Designing a minibinder against the small subunit of exodeoxyribonuclease 7

The surface this binder covers is mostly helical, with leucines, valines and a tyrosine bordered by glutamates and lysines. It belongs to the exodeoxyribonuclease 7 small subunit from Verrucomicrobiota. The 81-residue minibinder meets it mainly through two helices and the loop between them.

Target sequence: MNVTFEEALSSLEKVVETLETGDIPLAELVKKYEEGLMFLKICENQLKDAELKIQQISQDNTQTTFNGLE

Starting binder: SPKEELELAVRISREIAEIAERSGIYSEPVLRFFKIQIRNLRIEKEIYDDLSEELKKEMEEVIEELEKLVEKIERELRKAS

Folding the sequences together gives this model.
Amino acid sequence: MNVTFEEALSSLEKVVETLETGDIPLAELVKKYEEGLMFLKICENQLKDAELKIQQISQDNTQTTFNGLE
Amino acid sequence: SPKEELELAVRISREIAEIAERSGIYSEPVLRFFKIQIRNLRIEKEIYDDLSEELKKEMEEVIEELEKLVEKIERELRKAS
């Protein structure tokens, strides 16, 4: 199962909406922070994967992928 | 216990801040996430009178870090208009 960057960011937005609109006990607040952290880590991993592909292509001495990064 | 849960909340908030800063994920949901974390940490610090001075200091440090990131993110989002 592969969660996209945009899907993870959308899920984070739902976590934030819950935190903004409800009075929630400290234990539930902690769980929402953990959910937000999970989605943010997914976003980070998607960025890391893209960065690694760019580094691998640079080591393979191809110029066209640098133009695609920007 | 509330103290243990609050200690965990502080640790998670710090980790969230570190990831956002090192990854540069500066978006509206992330900005709002930091703002609500700041608000909740301030409320929790005031609600629990028997917190250790060490925990209070950690909460203040995380709040300050989050506030700096909020300012940075707001600048970046303003540029994007």

All structures and binding changes here are computed, not observed in an experiment. Each candidate makes two edits to the template, meaning the best design so far, and is compared with it.

1. Does E5L+I19V loosen the binder's hold on the target? Prediction: no, the hold becomes firmer. On the binder's first helix, Leu5 keeps the old glutamate's contacts with target Leu26 and Ala27 and adds Val30. Binder Val19, though smaller than isoleucine, still meets target Leu40, Lys41 and Glu44. Trading a charge for leucine plausibly suits the greasy patch, but neither edit is tested alone. Both enter the template.

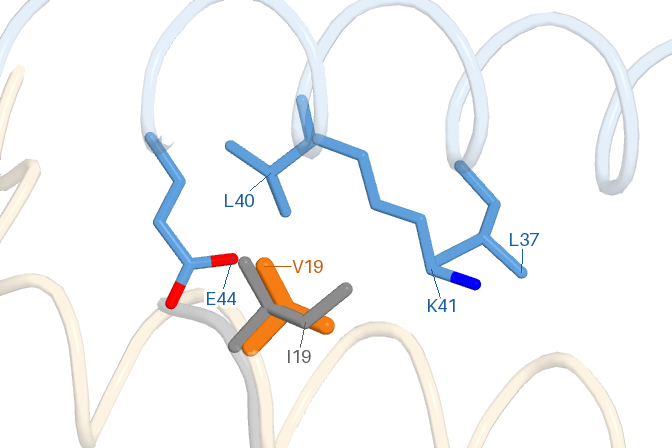
I19V beside target Leu37, Leu40, Lys41 and Glu44, with the old side chain gray, the new one orange and target residues blue. The close-ups each come from a single predicted structure, whose polar contacts are dashed; a bond that most other predictions lack is treated as absent in the text.

2. What happens to binding with I16M+Q37W? Prediction: it falls sharply. Binder Met16, in the first helix, keeps target Leu37 and reaches Gly36 and Leu40 but gives up Tyr33. On the second helix, binder Trp37 meets target Tyr33 as the glutamine did, while binder Phe33 loses touch with that ring. The longer side chains may disturb the fit around the tyrosine. The template stands.

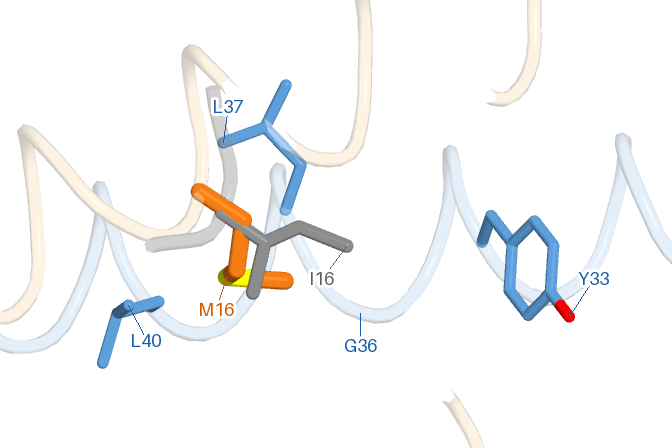
I16M with target Tyr33, Gly36, Leu37 and Leu40.

3. What is the expected effect of L5I+V19E? Prediction: weaker binding. Binder Ile5 loses the contact leucine made with target Val30. Binder Glu19 lies against target Leu37, Leu40 and Lys41, but brings its negative charge close to target Glu44, and binder Glu15 loses its salt bridge to target Lys41. Poorer packing and repulsion could both contribute. Neither edit is kept.

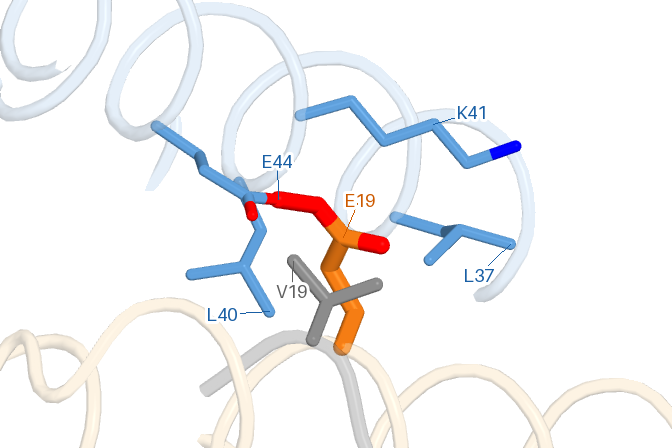
V19E among target Leu37, Leu40, Lys41 and Glu44.

4. Is binding enhanced by I16L+R22F? Prediction: no, it is greatly diminished. Binder Leu16 exchanges target Tyr33 for Leu40 while keeping Leu37. Late in the first helix, binder Phe22 rests against target Glu44 and Lys48, but cannot replace the arginine's salt bridge to Glu44. An oily ring seems a poor partner for this charged edge, though the change at 16 may matter as much.

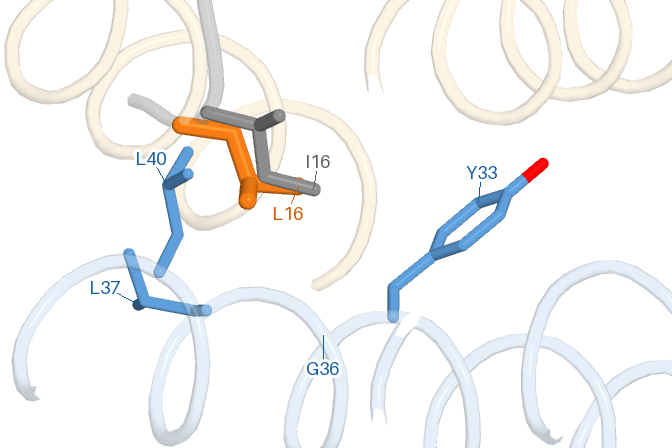
I16L with target Tyr33, Gly36, Leu37 and Leu40.

5. Is there any benefit from I16Y+I25Y? Prediction: none, the pair is a severe liability. In the template, binder Ile16 touches target Tyr33 and Leu37, and Ile25, in the binder's loop, touches target Phe5, Cys43 and Glu44. The candidate has no reliable modelled placement, so its contacts cannot be read. Two large rings may simply not fit where the isoleucines sat.

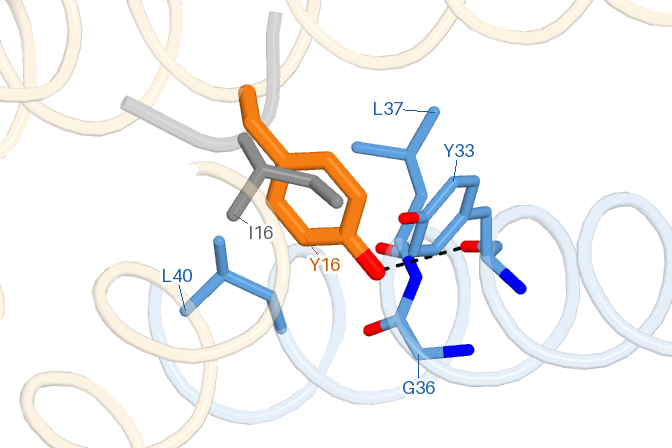
I16Y shown with target Tyr33, Gly36, Leu37 and Leu40.

6. Does I25V+P29R bind worse than the template? Prediction: yes, far worse. Again, no trustworthy arrangement of the complex emerges. Valine shortens the binder's loop residue that reached target Phe5, Cys43 and Glu44. Arginine replaces binder Pro29, which sits early in the second helix against target Leu9 and Glu13. Proline's compact, rigid ring may help shape this turn, but the two effects cannot be separated.

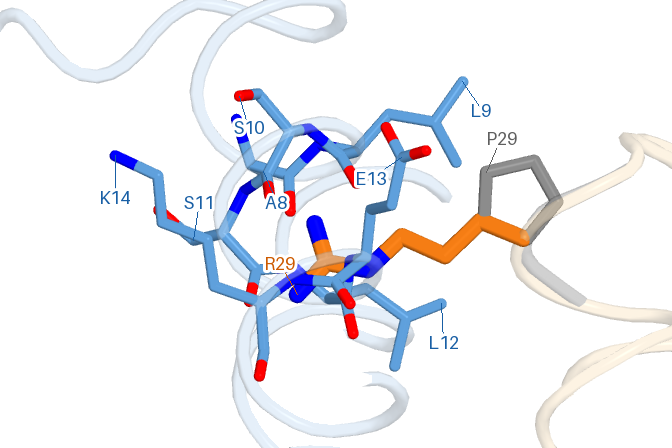
P29R laid onto the earlier design's pose, with target residues Ala8 through Lys14.

7. Does L5R+F33H reduce the binder's grip? Prediction: yes, drastically. Binder Leu5 covered target Leu26, Ala27 and Val30, while binder Phe33, on the second helix, nestled among target Leu12, Val16, Leu19, Tyr33 and Gly36. The candidate cannot be placed with confidence. Both edits put polar groups on largely nonpolar surfaces, which likely costs hydrophobic burial. The template is unchanged.

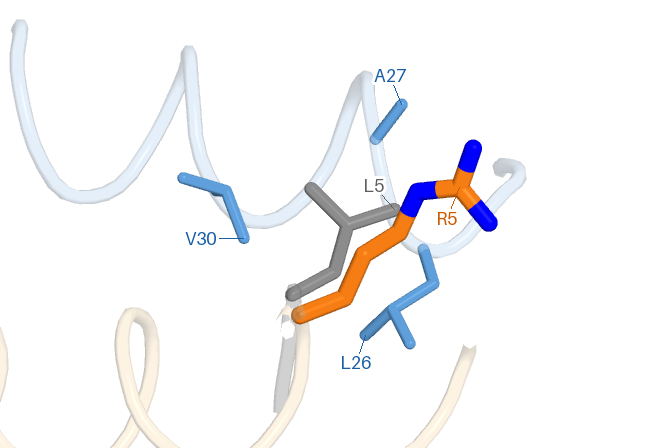
L5R laid onto the earlier design's pose, beside target Leu26, Ala27 and Val30.

8. How does binding respond to L8R+I36V? Prediction: it increases. Binder Arg8, in the first helix, preserves the leucine's contact with target Val30 and adds a salt bridge to Glu34. Arginine suits such a border, offering a hydrocarbon stem and a charged tip. On the second helix, binder Val36 keeps the isoleucine's partners, target Leu19 and Glu20, and binder Arg39 gains a hydrogen bond to the backbone of target Leu19. Either edit may contribute, and both join the template.

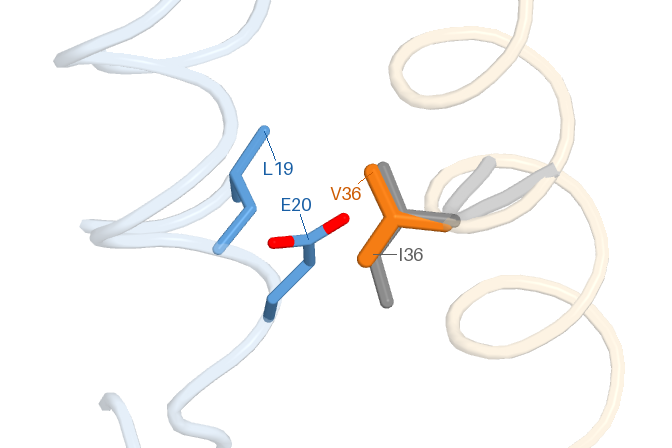
I36V next to target Leu19 and Glu20.

9. What should we expect from R8W+R32E? Prediction: much weaker binding. Binder Trp8 still touches target Val30 but forfeits the salt bridge to Glu34. On the second helix, binder Arg32 paired with target Glu13 and Glu20. Glutamate there retains contact with target Val16, loses those bridges and faces the like charge of Glu20. The loss of charge pairing on both helices is the likely explanation.

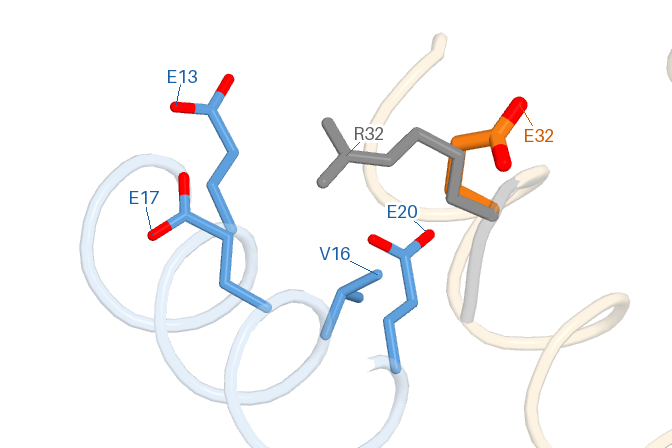
R32E with target Glu13, Val16, Glu17 and Glu20.

10. Does L6Y+A9E enhance binding? Prediction: no, it is essentially unaltered. In the first helix, binder Tyr6 takes over the leucine's contact with target Leu26, and binder Glu9 keeps the alanine's contact with target Tyr33 while adding Leu29. Elsewhere, binder Asn40 gains a hydrogen bond to target Tyr33, but binder Leu5 loses target Val30 and binder Tyr48 loses target Leu26. Gains and losses may cancel, and the template stays.

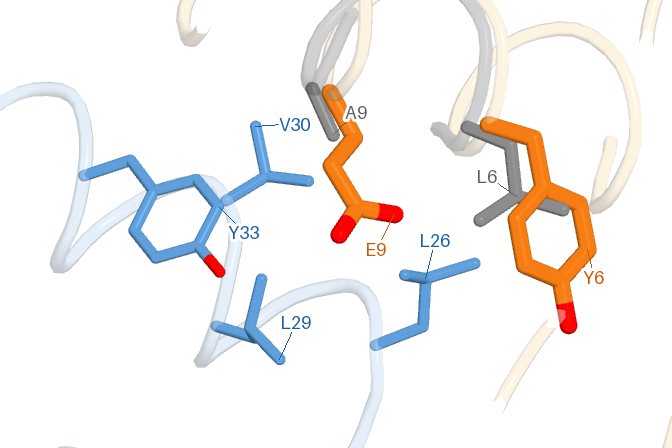
A9E and L6Y with target Leu26, Leu29, Val30 and Tyr33.

11. Does R32K+Y48M bring any benefit? Prediction: no, it is a liability. Binder Lys32 keeps the positive charge, yet only grazes target Val16 and Glu20, and the arginine's salt bridges to Glu13 and Glu20 disappear. Arginine's broad, forked tip may span these acids as lysine cannot. Binder Met48, in a loop, also hardly reaches target Leu26, which the tyrosine lay against, so the cost may be shared.

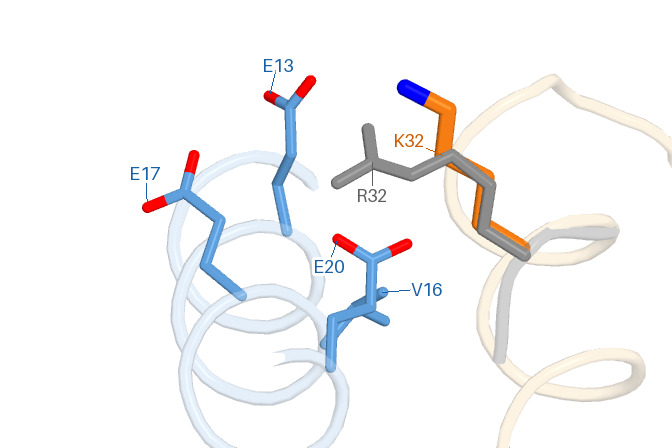
R32K with target Glu13, Val16, Glu17 and Glu20.

12. Is S13K+V30F a poorer binder than the template? Prediction: yes, much poorer. Binder Ser13, in the first helix, only brushed target Tyr33, and binder Val30, in the second, only brushed target Leu12 and Leu40. Lysine and phenylalanine turn these into full contacts. However, binder Ile25 loses target Leu40 and binder Arg39 loses its backbone hydrogen bond to target Glu20. The added bulk may be pushing other parts of the interface apart.

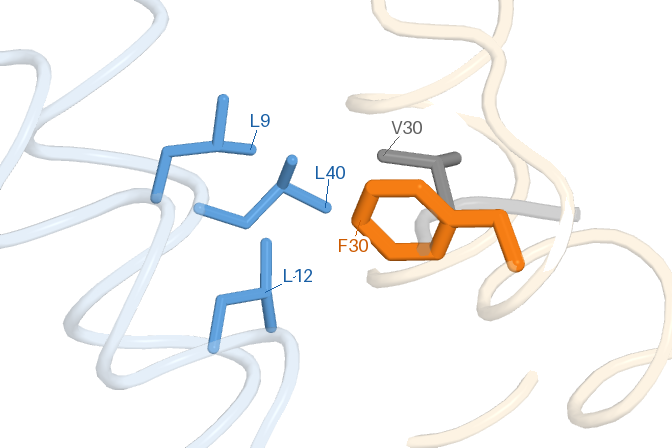
V30F with target Leu9, Leu12 and Leu40.

13. Does L5Y+S23M weaken the hold on the target? Prediction: yes, by a wide margin. Binder Tyr5 has the same partners as the leucine, target Leu26, Ala27 and Val30. Late in the first helix, binder Met23 extends beyond the serine's contact with target Glu44 to Leu40 and Leu47. Meanwhile, binder Ile25 loses target Phe5 and Cys43, and binder Pro29 loses target Leu9. Methionine may displace the neighboring loop, though the tyrosine cannot be ruled out.

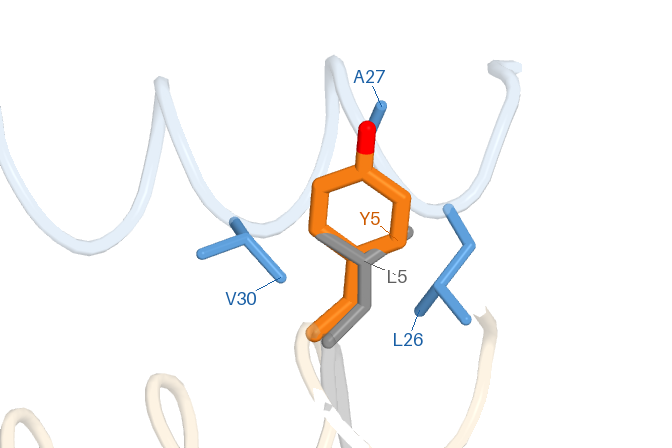
L5Y against target Leu26, Ala27 and Val30.

14. What does I12T+L41Y do to binding? Prediction: binding increases. Binder Thr12, in the first helix, keeps the isoleucine's contacts with target Tyr33, Glu34 and Leu37. Binder Tyr41, in the second, only skims target Tyr33, as the leucine did. These contacts do not explain the gain. The effect may be indirect, since binder Phe33 now touches target Tyr33 and binder Asn40 hydrogen bonds to it. Both edits pass into the template.

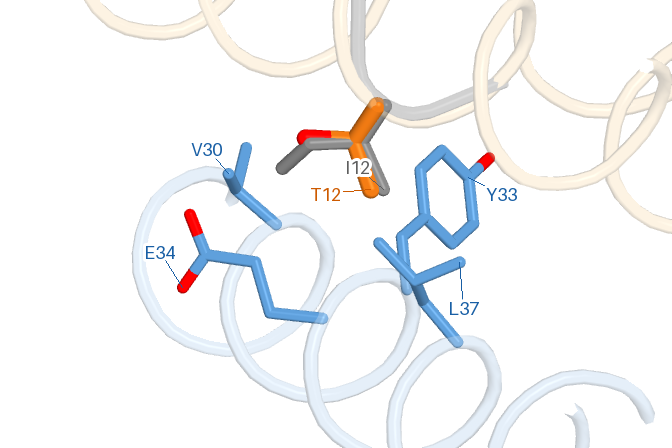
I12T with target Val30, Tyr33, Glu34 and Leu37.

15. What effect is expected from I16V+Y48L? Prediction: next to none. Binder Val16 retains target Leu37 but loses Tyr33, and binder Leu48 gives up target Leu26 without finding a lasting partner. Both lost contacts therefore look dispensable here. Valine shares isoleucine's branching near the backbone, which might explain why this candidate fares better than those with methionine, leucine or tyrosine at 16, although their companion edits differ. The template is retained.

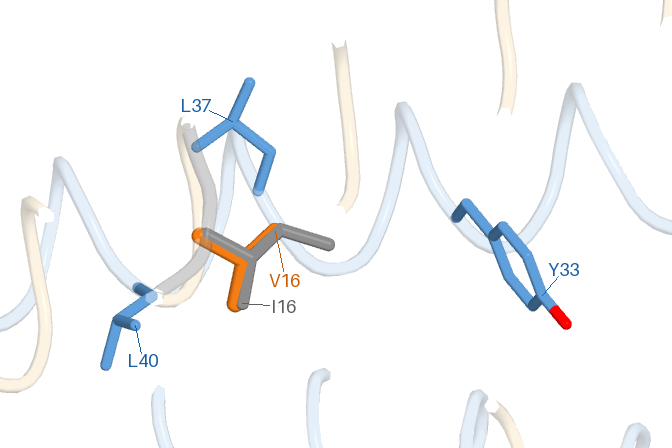
I16V with target Tyr33, Leu37 and Leu40.

16. Is binding improved by P2D+V30L? Prediction: no, it stays about the same. At the start of the first helix, binder Asp2 contacts target Leu26, which the proline scarcely reached. Binder Leu30 firms up the valine's faint contact with target Leu40. Position 30 thus seems to have room for leucine, whatever trouble phenylalanine may have caused. Neither edit is carried forward.

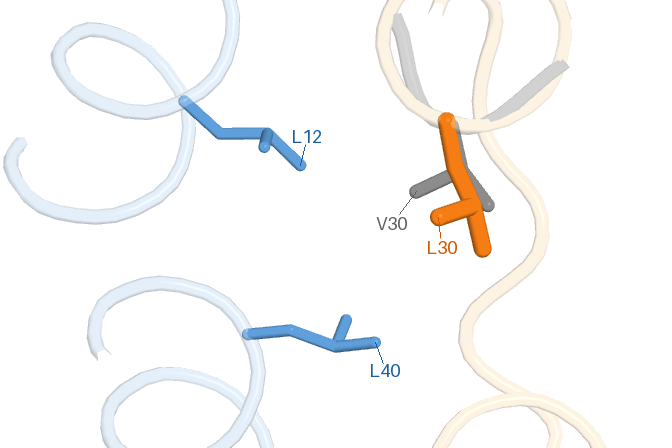
V30L near target Leu12 and Leu40.

17. Is anything gained from R32E+Y41Q? Prediction: no, binding suffers heavily. Binder Glu32 loses the arginine's salt bridges to target Glu13 and Glu20 and its contact with Val16, and again sits near the like-charged Glu20. Binder Gln41 remains as marginal to target Tyr33 as the tyrosine was, but binder Ile16, Phe33 and Asn40 all lose their contacts with that ring. Both candidates carrying R32E fare poorly, which points toward the charge reversal without isolating it.

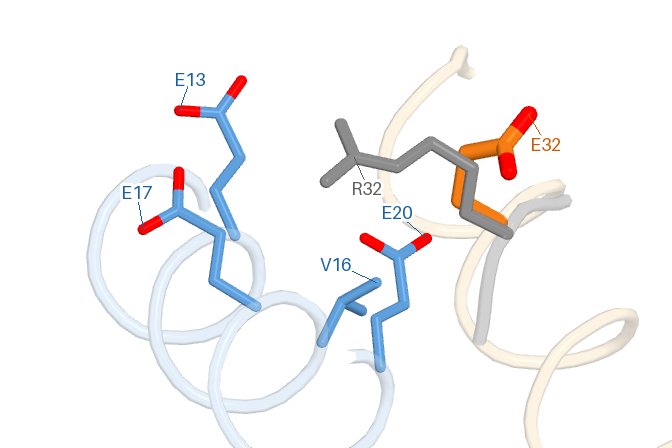
R32E beside target Glu13, Val16, Glu17 and Glu20.

The best design overall is candidate 14, which carries E5L+L8R+I12T+I19V+I36V+L41Y. It is predicted to bind far better than the starting design, with a confidently modelled interface.

Final binder: SPKELLERAVRTSREIAEVAERSGIYSEPVLRFFKVQIRNYRIEKEIYDDLSEELKKEMEEVIEELEKLVEKIERELRKAS

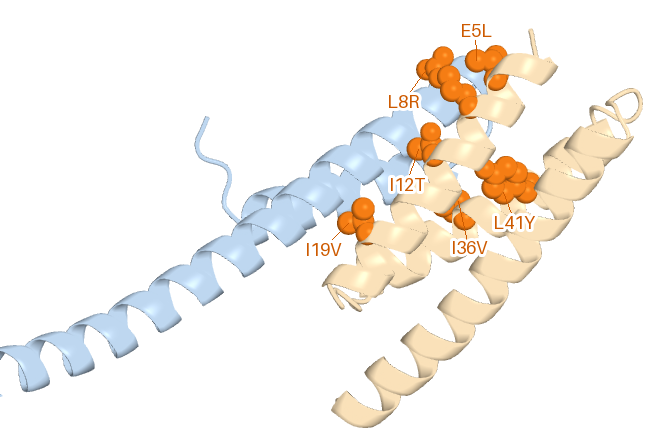
The final complex, with the target pale blue, the binder pale orange and side chains that differ from the start as orange spheres.

What does this target want from a binder? With the caveat that edits always come in pairs, the predictions favor a snug, largely nonpolar center. Binder Phe33 sits among target Leu12, Val16, Leu19 and Tyr33, and binder Leu5 covers target Leu26, Ala27 and Val30. Compact branched side chains suit binder positions 12, 16, 19 and 36, while Ile25 and Pro29 seat the turn between the helices.

Around that center, the predictions favor complementary charges: binder Arg8 with target Glu34, binder Arg22 with target Glu44, binder Arg32 with target Glu13 and Glu20, and binder Glu15 with target Lys41. Binder Arg39 adds hydrogen bonds to the target backbone, and binder Asn40 adds one to target Tyr33. Binder Tyr41 belongs to a favored pair of edits, though its role is unclear.

The predictions argue against acids at binder positions 19 and 32, lysine in place of Arg32, and polar replacements for Leu5 and Phe33. They also discourage extra bulk at binder positions 13, 16, 23 and 25, and a large ring at 30. On this surface, a side chain that touches more of the target often comes with lost contacts elsewhere.